# Mutating a nanobody against Tpk1 from Arundo donax

Target, Tpk1 (possibly a single domain of it): MGNINVLHLFPNVKIVLLSDDCLIFLLPKTHRHEIHIERLVEGPHCGLIPIGMPSTGTTATGLRWNLDNASMSYGGLISTSNIVEEDTVTITSDSDLIWTISLRN

Starting nanobody, 125 residues: QVQLVETGGGLVQTGGSLRLSCKASGRTSSLKDMGWFRQAPGKERDFVAKITYFPNILTYADSVKGRFTISRDNASNMVYLLMNNLKPEDTAVYYCAARLTITFDIDNPELYDYWGQGTQVTVSS

Here is the predicted structure of the unmutated complex.
């Protein structure tokens, strides 16, 4: 269920992916996203993965390792081993992103 | 079928605040997100903000971030748009919208399945 490359190849595909261990959600570029973490259900492990094009500017807050206009690429440096620190995570980027977060038992 | 009804529009001075409400009724359990578009005279319907039921993600257009806050009350099927620091360029008819399917293209009104009739917001100088 985590086939990120398939999602990019079909941009009109309507996807929210949920498995027993994680949630995967699309965050379109050109907008500001505020993710309100349900700590009883979500986290603490999370990640951001650019789709299609590398990101040259991603800003994210509320994480143990925040991003400040950071560059990211799929297959290179990506933020897949981050941790939610606050109840709200904010994200803006020049690329479409995949948000991932672990689900608690 | 879902019905959406907006309330809370009106006339307000620059710098003022308004709170719009949208009540969803009918078969609402299948909705994936709800949000707001606005249409100024002579312009296309523009995305303002939306809220996804799960995961709980709020999304804002750049033009309103920091001034507008979207929220919802799950028990009442209400979605709110708190508009602070209003400017004349915020003058528009504001429409509540909802959809059954989440897609990349959140700015396209044609991908929204249900619409309210709109409420006028007028910001005077």
């Amino acid at each position: 269920m985590g086939n990120i490359n398939v999602l990019h190849l079909f941009p009109n595909v309507k996807i929210v992916l949920l498995s027993d261990d994680c949630l995967i959600f699309l965050l379109p570029k050109t907008h500001r996203h505020e993710i309100h973490i349900e700590r009883l259900v979500e986290g603490p492990h999370c990640g951001l993965i650019p789709i299609g094009m590398p990101s040259t500017g991603t800003t994210a807050t509320g994480l143990r390792w925040n991003l400040d206009n950071a560059s990211m690429s799929y297959g290179g440096l990506i933020s897949t081993s981050n941790i939610v620190e606050e109840d709200t995570v904010t994200i803006t980027s020049d690329s479409d992103l995949i948000w991932t977060i672990s689900l608690r038992n | 079928q879902v019905q959406l009804v907006e309330t809370g529009g009106g006339l307000v001075q620059t710098g003022g605040s308004l709170r719009l409400s949208c009540k969803a009724s009918g078969r609402t359990s299948s909705l994936k997100d709800m949000g707001w578009f606005r249409q100024a005279p002579g312009k296309e319907r523009d995305f303002v903000a939306k809220i996804t039921y799960f995961p709980n993600i709020l999304t804002y257009a750049d033009s309103v971030k920091g001034r507008f806050t979207i929220s919802r009350d799950n028990a009442s099927n209400m979605v709110y748009l708190l508009m602070n620091n209003l400017k004349p360029e915020d003058t528009a008819v504001y429409y509540c919208a909802a959809r059954l399917t989440i897609t990349f293209d959140i700015d396209n009104p044609e991908l929204y399945d249900y619409w309210g009739q709109g409420t006028q917001v007028t910001v005077s100088s």

Numbering is sequential along each chain, with no antibody scheme. The nanobody's CDR2 runs alongside a target strand, and binder N56, L58 and framework Y60 make backbone hydrogen bonds to target H36, E34 and R32. Binder T52, P55, I57 and CDR3's I102 gather around target F25, while binder F47, T59, I106 and D107 meet target H31.

Every structure and every shift in binding described here comes from computation, not experiment. Each round mutates the incumbent, the best design so far.

## Round 1: F104Y and D107E

With F104Y and D107E, predicted binding is essentially unchanged, so the incumbent stays. In CDR3, tyrosine keeps phenylalanine's contacts with target L26 and D96, hydrogen-bonds to D96, and adds backbone bonds to target P11 and V13. Binder E107 preserves the hydrogen bond to target H31. Extra contacts do not guarantee a higher rank.

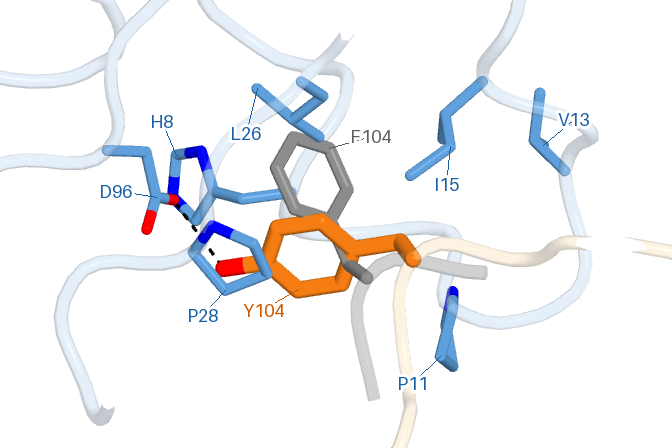
F104Y near target P11, V13, L26 and D96, with the old side chain gray, the new one orange and target residues blue. Dashes in these pictures mark polar contacts in a single prediction; the discussion ignores those that don't recur across predictions.

## Round 2: N56K, T103N, D105N and L111Y

N56K, T103N, D105N and L111Y together rank higher and are all carried forward. Like asparagine, binder K56 lies against target H36 and keeps the backbone bond. Binder residue 103 trades contact with target K14 for a graze of L26, while 105 and 111 have no lasting contact before or after. The contacts leave the gain unexplained.

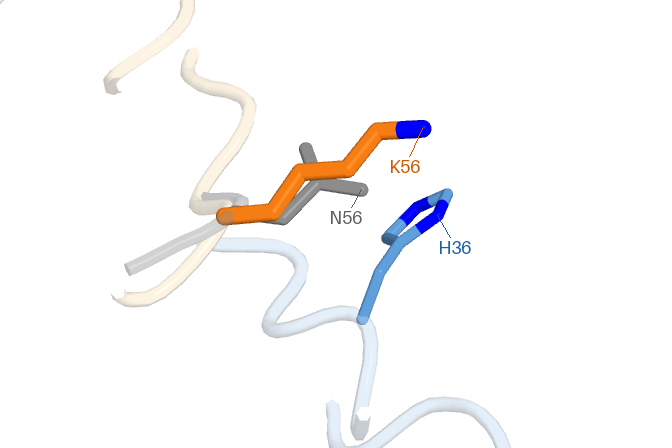
N56K beside target H36.

## Round 3: T52F and T59R

The T52F and T59R variant scores far below the incumbent, and no reliable complex emerges. Binder T52 rests on target F25, and T59 touches target H31 and hydrogen-bonds to H33. Both replacements are much larger, so crowding is a plausible cause.

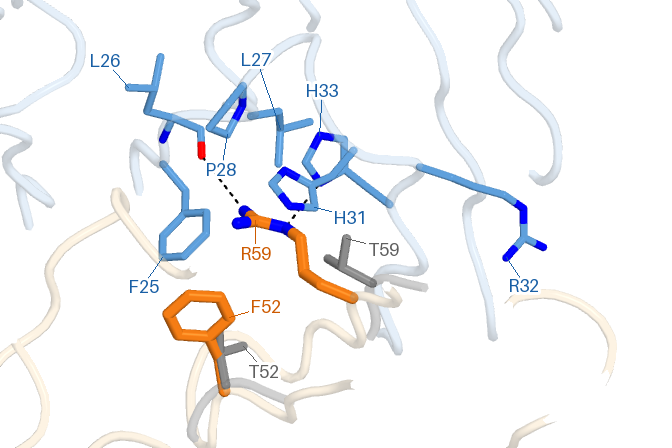
T59R and T52F among target F25, H31 and H33.

## Round 4: T52I and F104E

T52I with F104E is predicted to stabilize the complex, giving a new incumbent. Isoleucine keeps threonine's branched shape but replaces the hydroxyl with carbon, which may suit the ring of target F25. Binder F104, by now touching target L9, L26, L27, P28 and D96, becomes a glutamate that reaches only L26. That broad aromatic contact appears dispensable, though neither mutation is tested alone.

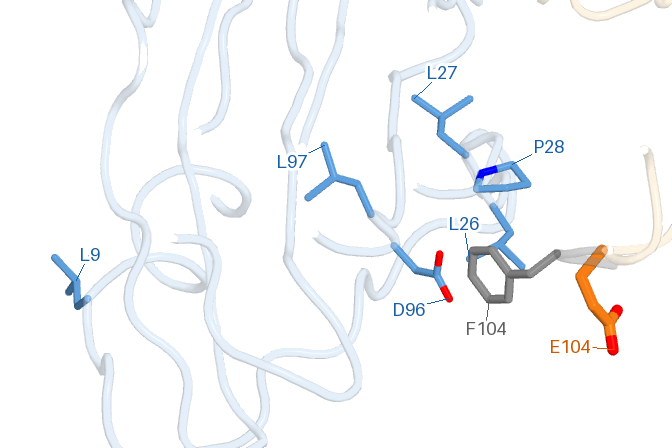
F104E near target L9, L26, L27, P28 and D96.

## Round 5: L58K and D107Y

Predicted binding is sharply reduced by L58K and D107Y, which are dropped. Binder K58 retains leucine's backbone bond to target E34 and its contact with H36, but forms no salt bridge. Binder Y107 loses aspartate's faint contact with target H31, and contacts with target L26, L27 and P28 disappear elsewhere, suggesting a looser fit.

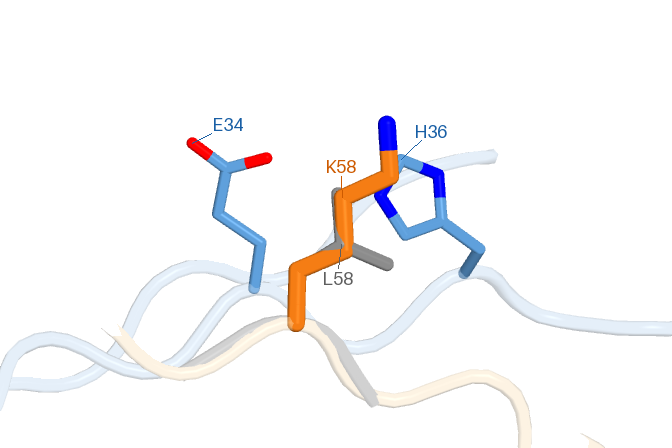
L58K beside target E34 and H36.

## Round 6: P55V and I106S

P55V and I106S rank far lower, and the binder's placement becomes uncertain. The incumbent's P55 sits on target L23 and F25, and its I106 on target P28 and H31. Valine lacks proline's backbone constraint and serine offers little nonpolar surface, so either could be responsible.

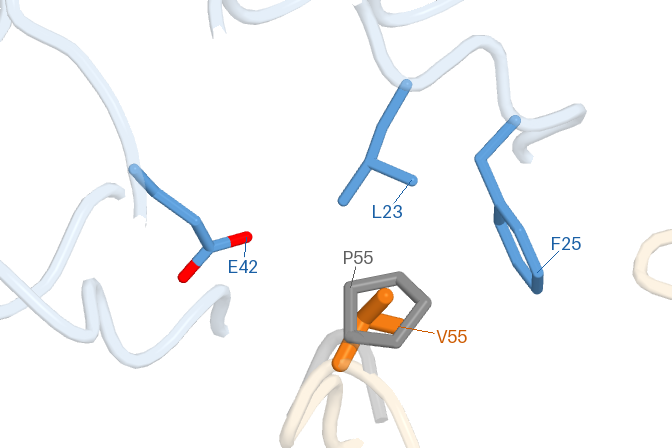
P55V laid onto the incumbent's pose, near target L23, F25 and E42.

## Round 7: K56N and L58P

Combining K56N with L58P is expected to hurt badly, and yields no dependable model. Both binder positions normally make backbone bonds to the target strand, at H36 and E34 respectively. Proline has no amide hydrogen to donate and fits strands poorly, making it the likelier culprit.

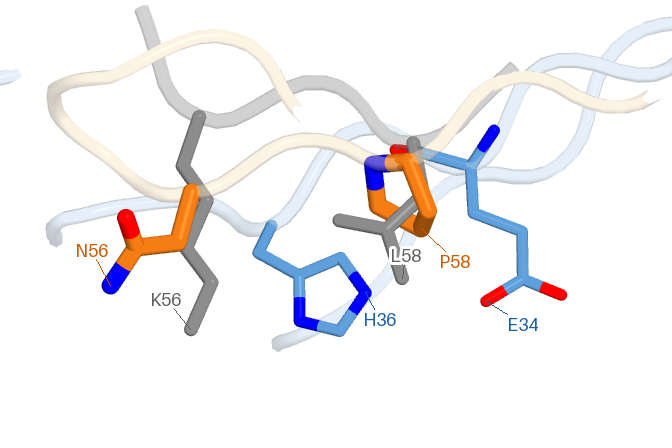
L58P and K56N laid onto the incumbent's pose, beside target E34 and H36.

## Round 8: K56N and N108H

K56N, paired now with N108H, scores below the incumbent and is set aside. Binder N56 keeps the interactions with target H36, and residue 108 stays off the interface, but contacts with target L23, L26 and L27 fade elsewhere. With round 2, this hints that lysine is preferable at 56. The milder loss also supports blaming proline in round 7.

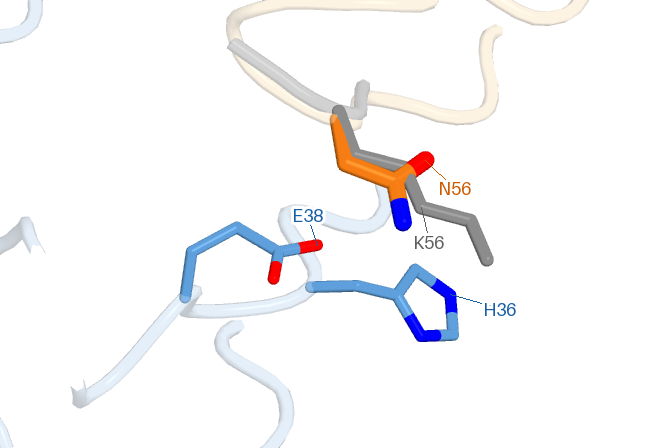
K56N near target H36 and E38.

## Round 9: L58F and E110K

Predicted binding is improved by L58F and E110K, and both join the incumbent. Binder F58 keeps the backbone bond to target E34, and its flat ring may cover target H36 better than leucine does. Binder residue 110 makes no persistent contact in either form, although its charge reversal could contribute.

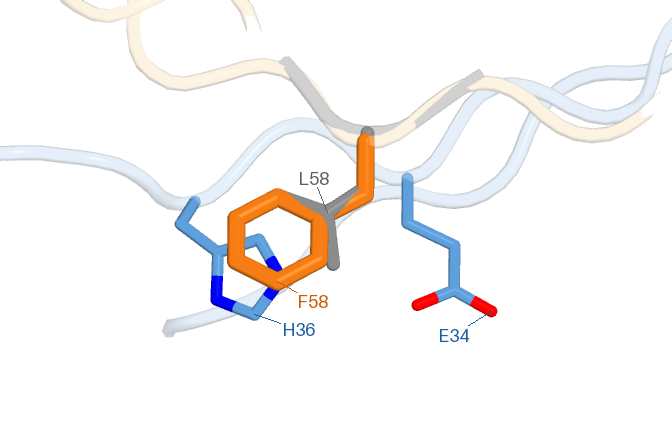
L58F against target E34 and H36.

## Round 10: I102V and E104F

I102V and E104F rank level with the incumbent and are not kept. The smaller valine still reaches target F25. Phenylalanine turns glutamate's glancing contact with target L26 into packing on L26 and D96, again suggesting that a ring at binder position 104 adds little.

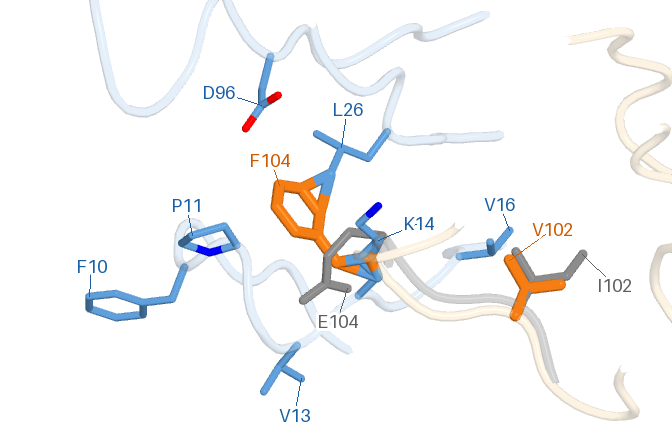
E104F and I102V, with the old binder laid onto the new pose, near target V16, L26 and D96.

## Round 11: I52A, I57V, F58Y and I102L

Together, I52A, I57V, F58Y and I102L are predicted to destabilize the complex greatly, so the incumbent stands. All four keep their target partners, and binder K56 even gains a salt bridge to target E38. However, binder residues 52, 57 and 102 all shrink or change shape against target F25, perhaps leaving gaps. The added hydroxyl at 58 cannot be judged separately.

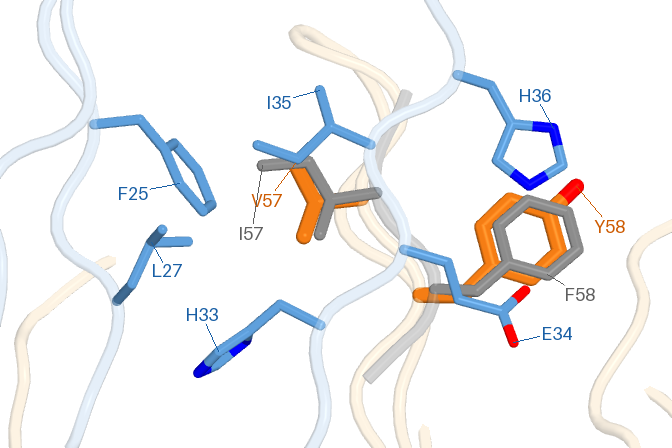
I57V and F58Y near target F25, E34, I35 and H36.

## Round 12: I57F and I106W

I57F and I106W score far below the incumbent, with no trustworthy binding arrangement. Binder I57 fits against target F25 and I35, where a ring may lack room. Binder I106 only brushes target P28, and tryptophan adds considerable bulk there too.

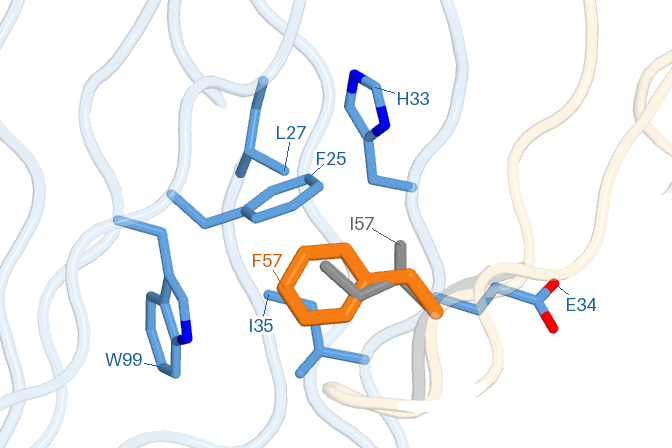
I57F laid onto the incumbent's pose, near target F25, L27 and I35.

## Round 13: I102A and D107E

The pair I102A and D107E ranks much lower. Alanine no longer reaches target F25, and glutamate touches target H31 without aspartate's hydrogen bond. Since D107E appears tolerated in round 1, lost packing at binder position 102 is the stronger suspect, though the background differs.

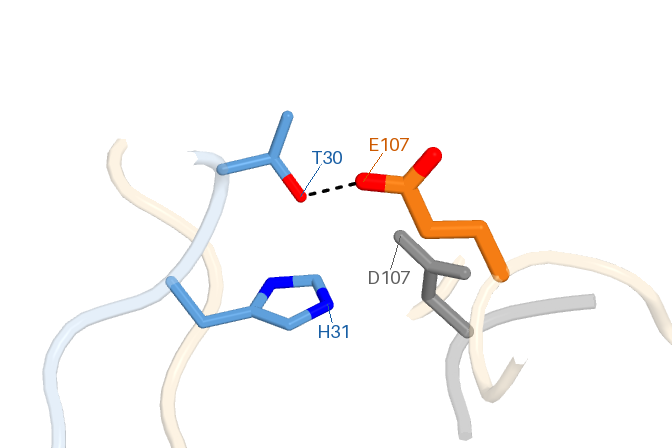
D107E, with the old binder laid onto the new pose, beside target T30 and H31.

## Round 14: I52Y and P55Y

I52Y and P55Y are expected to hurt severely. Both tyrosines still touch target F25, and binder Y55 adds hydrogen bonds to target E42 and W99. Yet the nanobody shifts, pulling its I102 off target F25 and its F54 off target V41 and E42. The rings seem to be accommodated at the expense of existing packing.

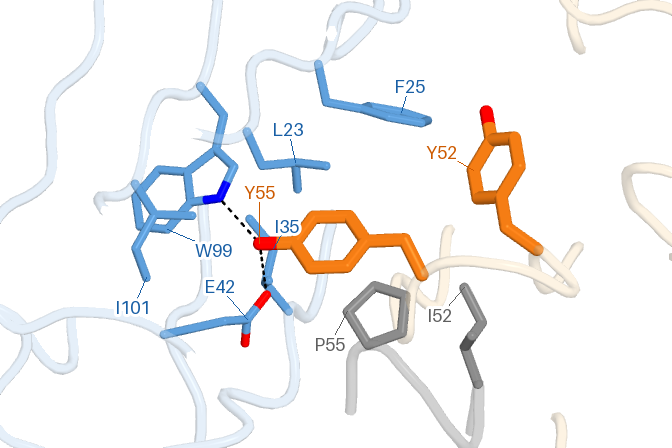
P55Y and I52Y near target L23, F25, E42 and W99.

## Round 15: F58R and D107H

With F58R and D107H, predicted binding is greatly reduced. Binder R58 keeps the backbone bond and gains a salt bridge to target E34, but gives up packing on H36. Binder H107 touches target H31 without the hydrogen bond. Salt bridges must compete with water, and this one apparently cannot offset the losses.

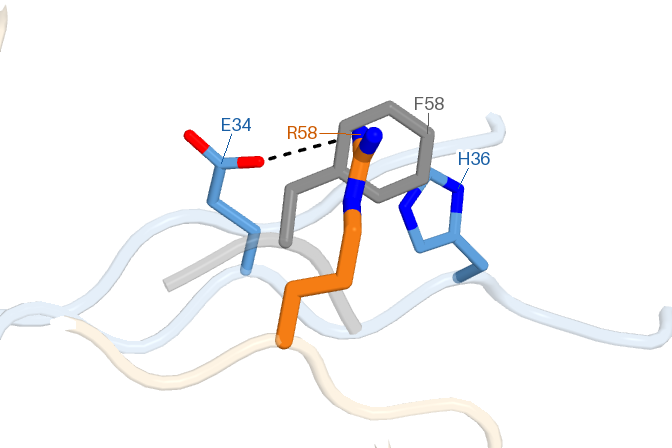
F58R beside target E34 and H36.

## Round 16: I52G, F54H, I57P and F58G

The variant carrying I52G, F54H, I57P and F58G ranks far lower and has no credible docked structure. The glycines remove side chains from target F25 and H36, proline may distort the paired strand, and histidine makes the contact with target V41 more polar. No single cause can be isolated.

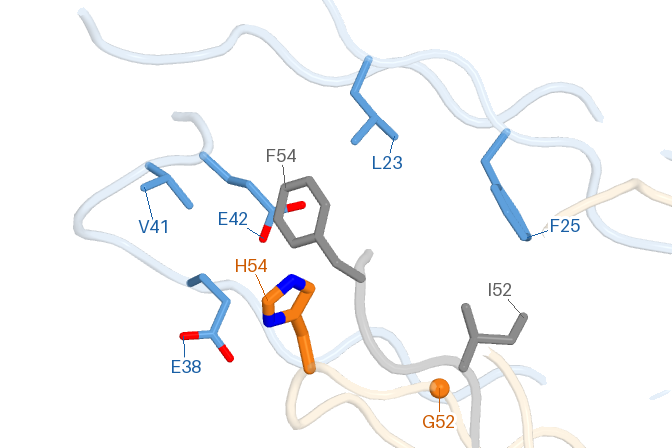
F54H and I52G laid onto the incumbent's pose, near target F25, V41 and E42.

## Round 17: I52L and I106E

I52L with I106E scores far below the incumbent. Leucine still meets target F25, though with different branching. Glutamate lies against target P28 and H31, where isoleucine only skims P28. Meanwhile, binder D107 loses its bond to H31, perhaps disturbed by the neighboring charge, and binder F54 leaves target V41 and E42.

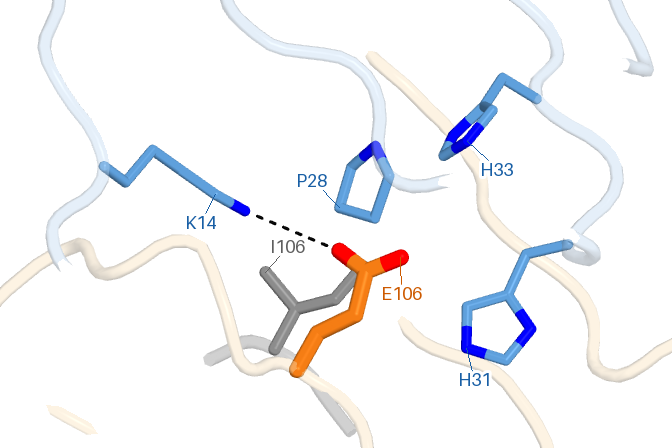
I106E, with the old binder laid onto the new pose, near target P28 and H31.

## What this target wants

The best design comes from round 9 and carries T52I, N56K, L58F, T103N, F104E, D105N, E110K and L111Y. It ranks far above the start, with a confidently modelled interface.

Final sequence: QVQLVETGGGLVQTGGSLRLSCKASGRTSSLKDMGWFRQAPGKERDFVAKIIYFPKIFTYADSVKGRFTISRDNASNMVYLLMNNLKPEDTAVYYCAARLTINENIDNPKYYDYWGQGTQVTVSS

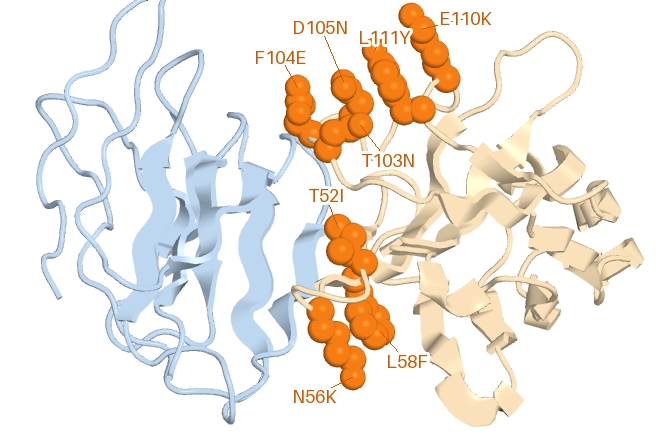
The final complex, with the target pale blue, the binder pale orange and side chains that differ from the start as orange spheres.

The predictions favor an intact strand pairing from binder positions 56, 58 and 60 to target H36, E34 and R32, with lysine at 56 and phenylalanine at 58 against H36. Around target F25, they favor compact nonpolar binder residues: I52, P55, I57, and isoleucine or valine at 102. Binder F54 covers target V41 and E42, while T59 and D107 supply short hydrogen-bonding side chains for target H33 and H31, supported by framework F47. Binder position 104 seems permissive.

Because mutations come in groups, these individual preferences remain inferences. The predictions argue against rings or very small residues at the binder positions around target F25, proline in the paired strand, positive charge at 58, and exchanging close packing for extra polar contacts.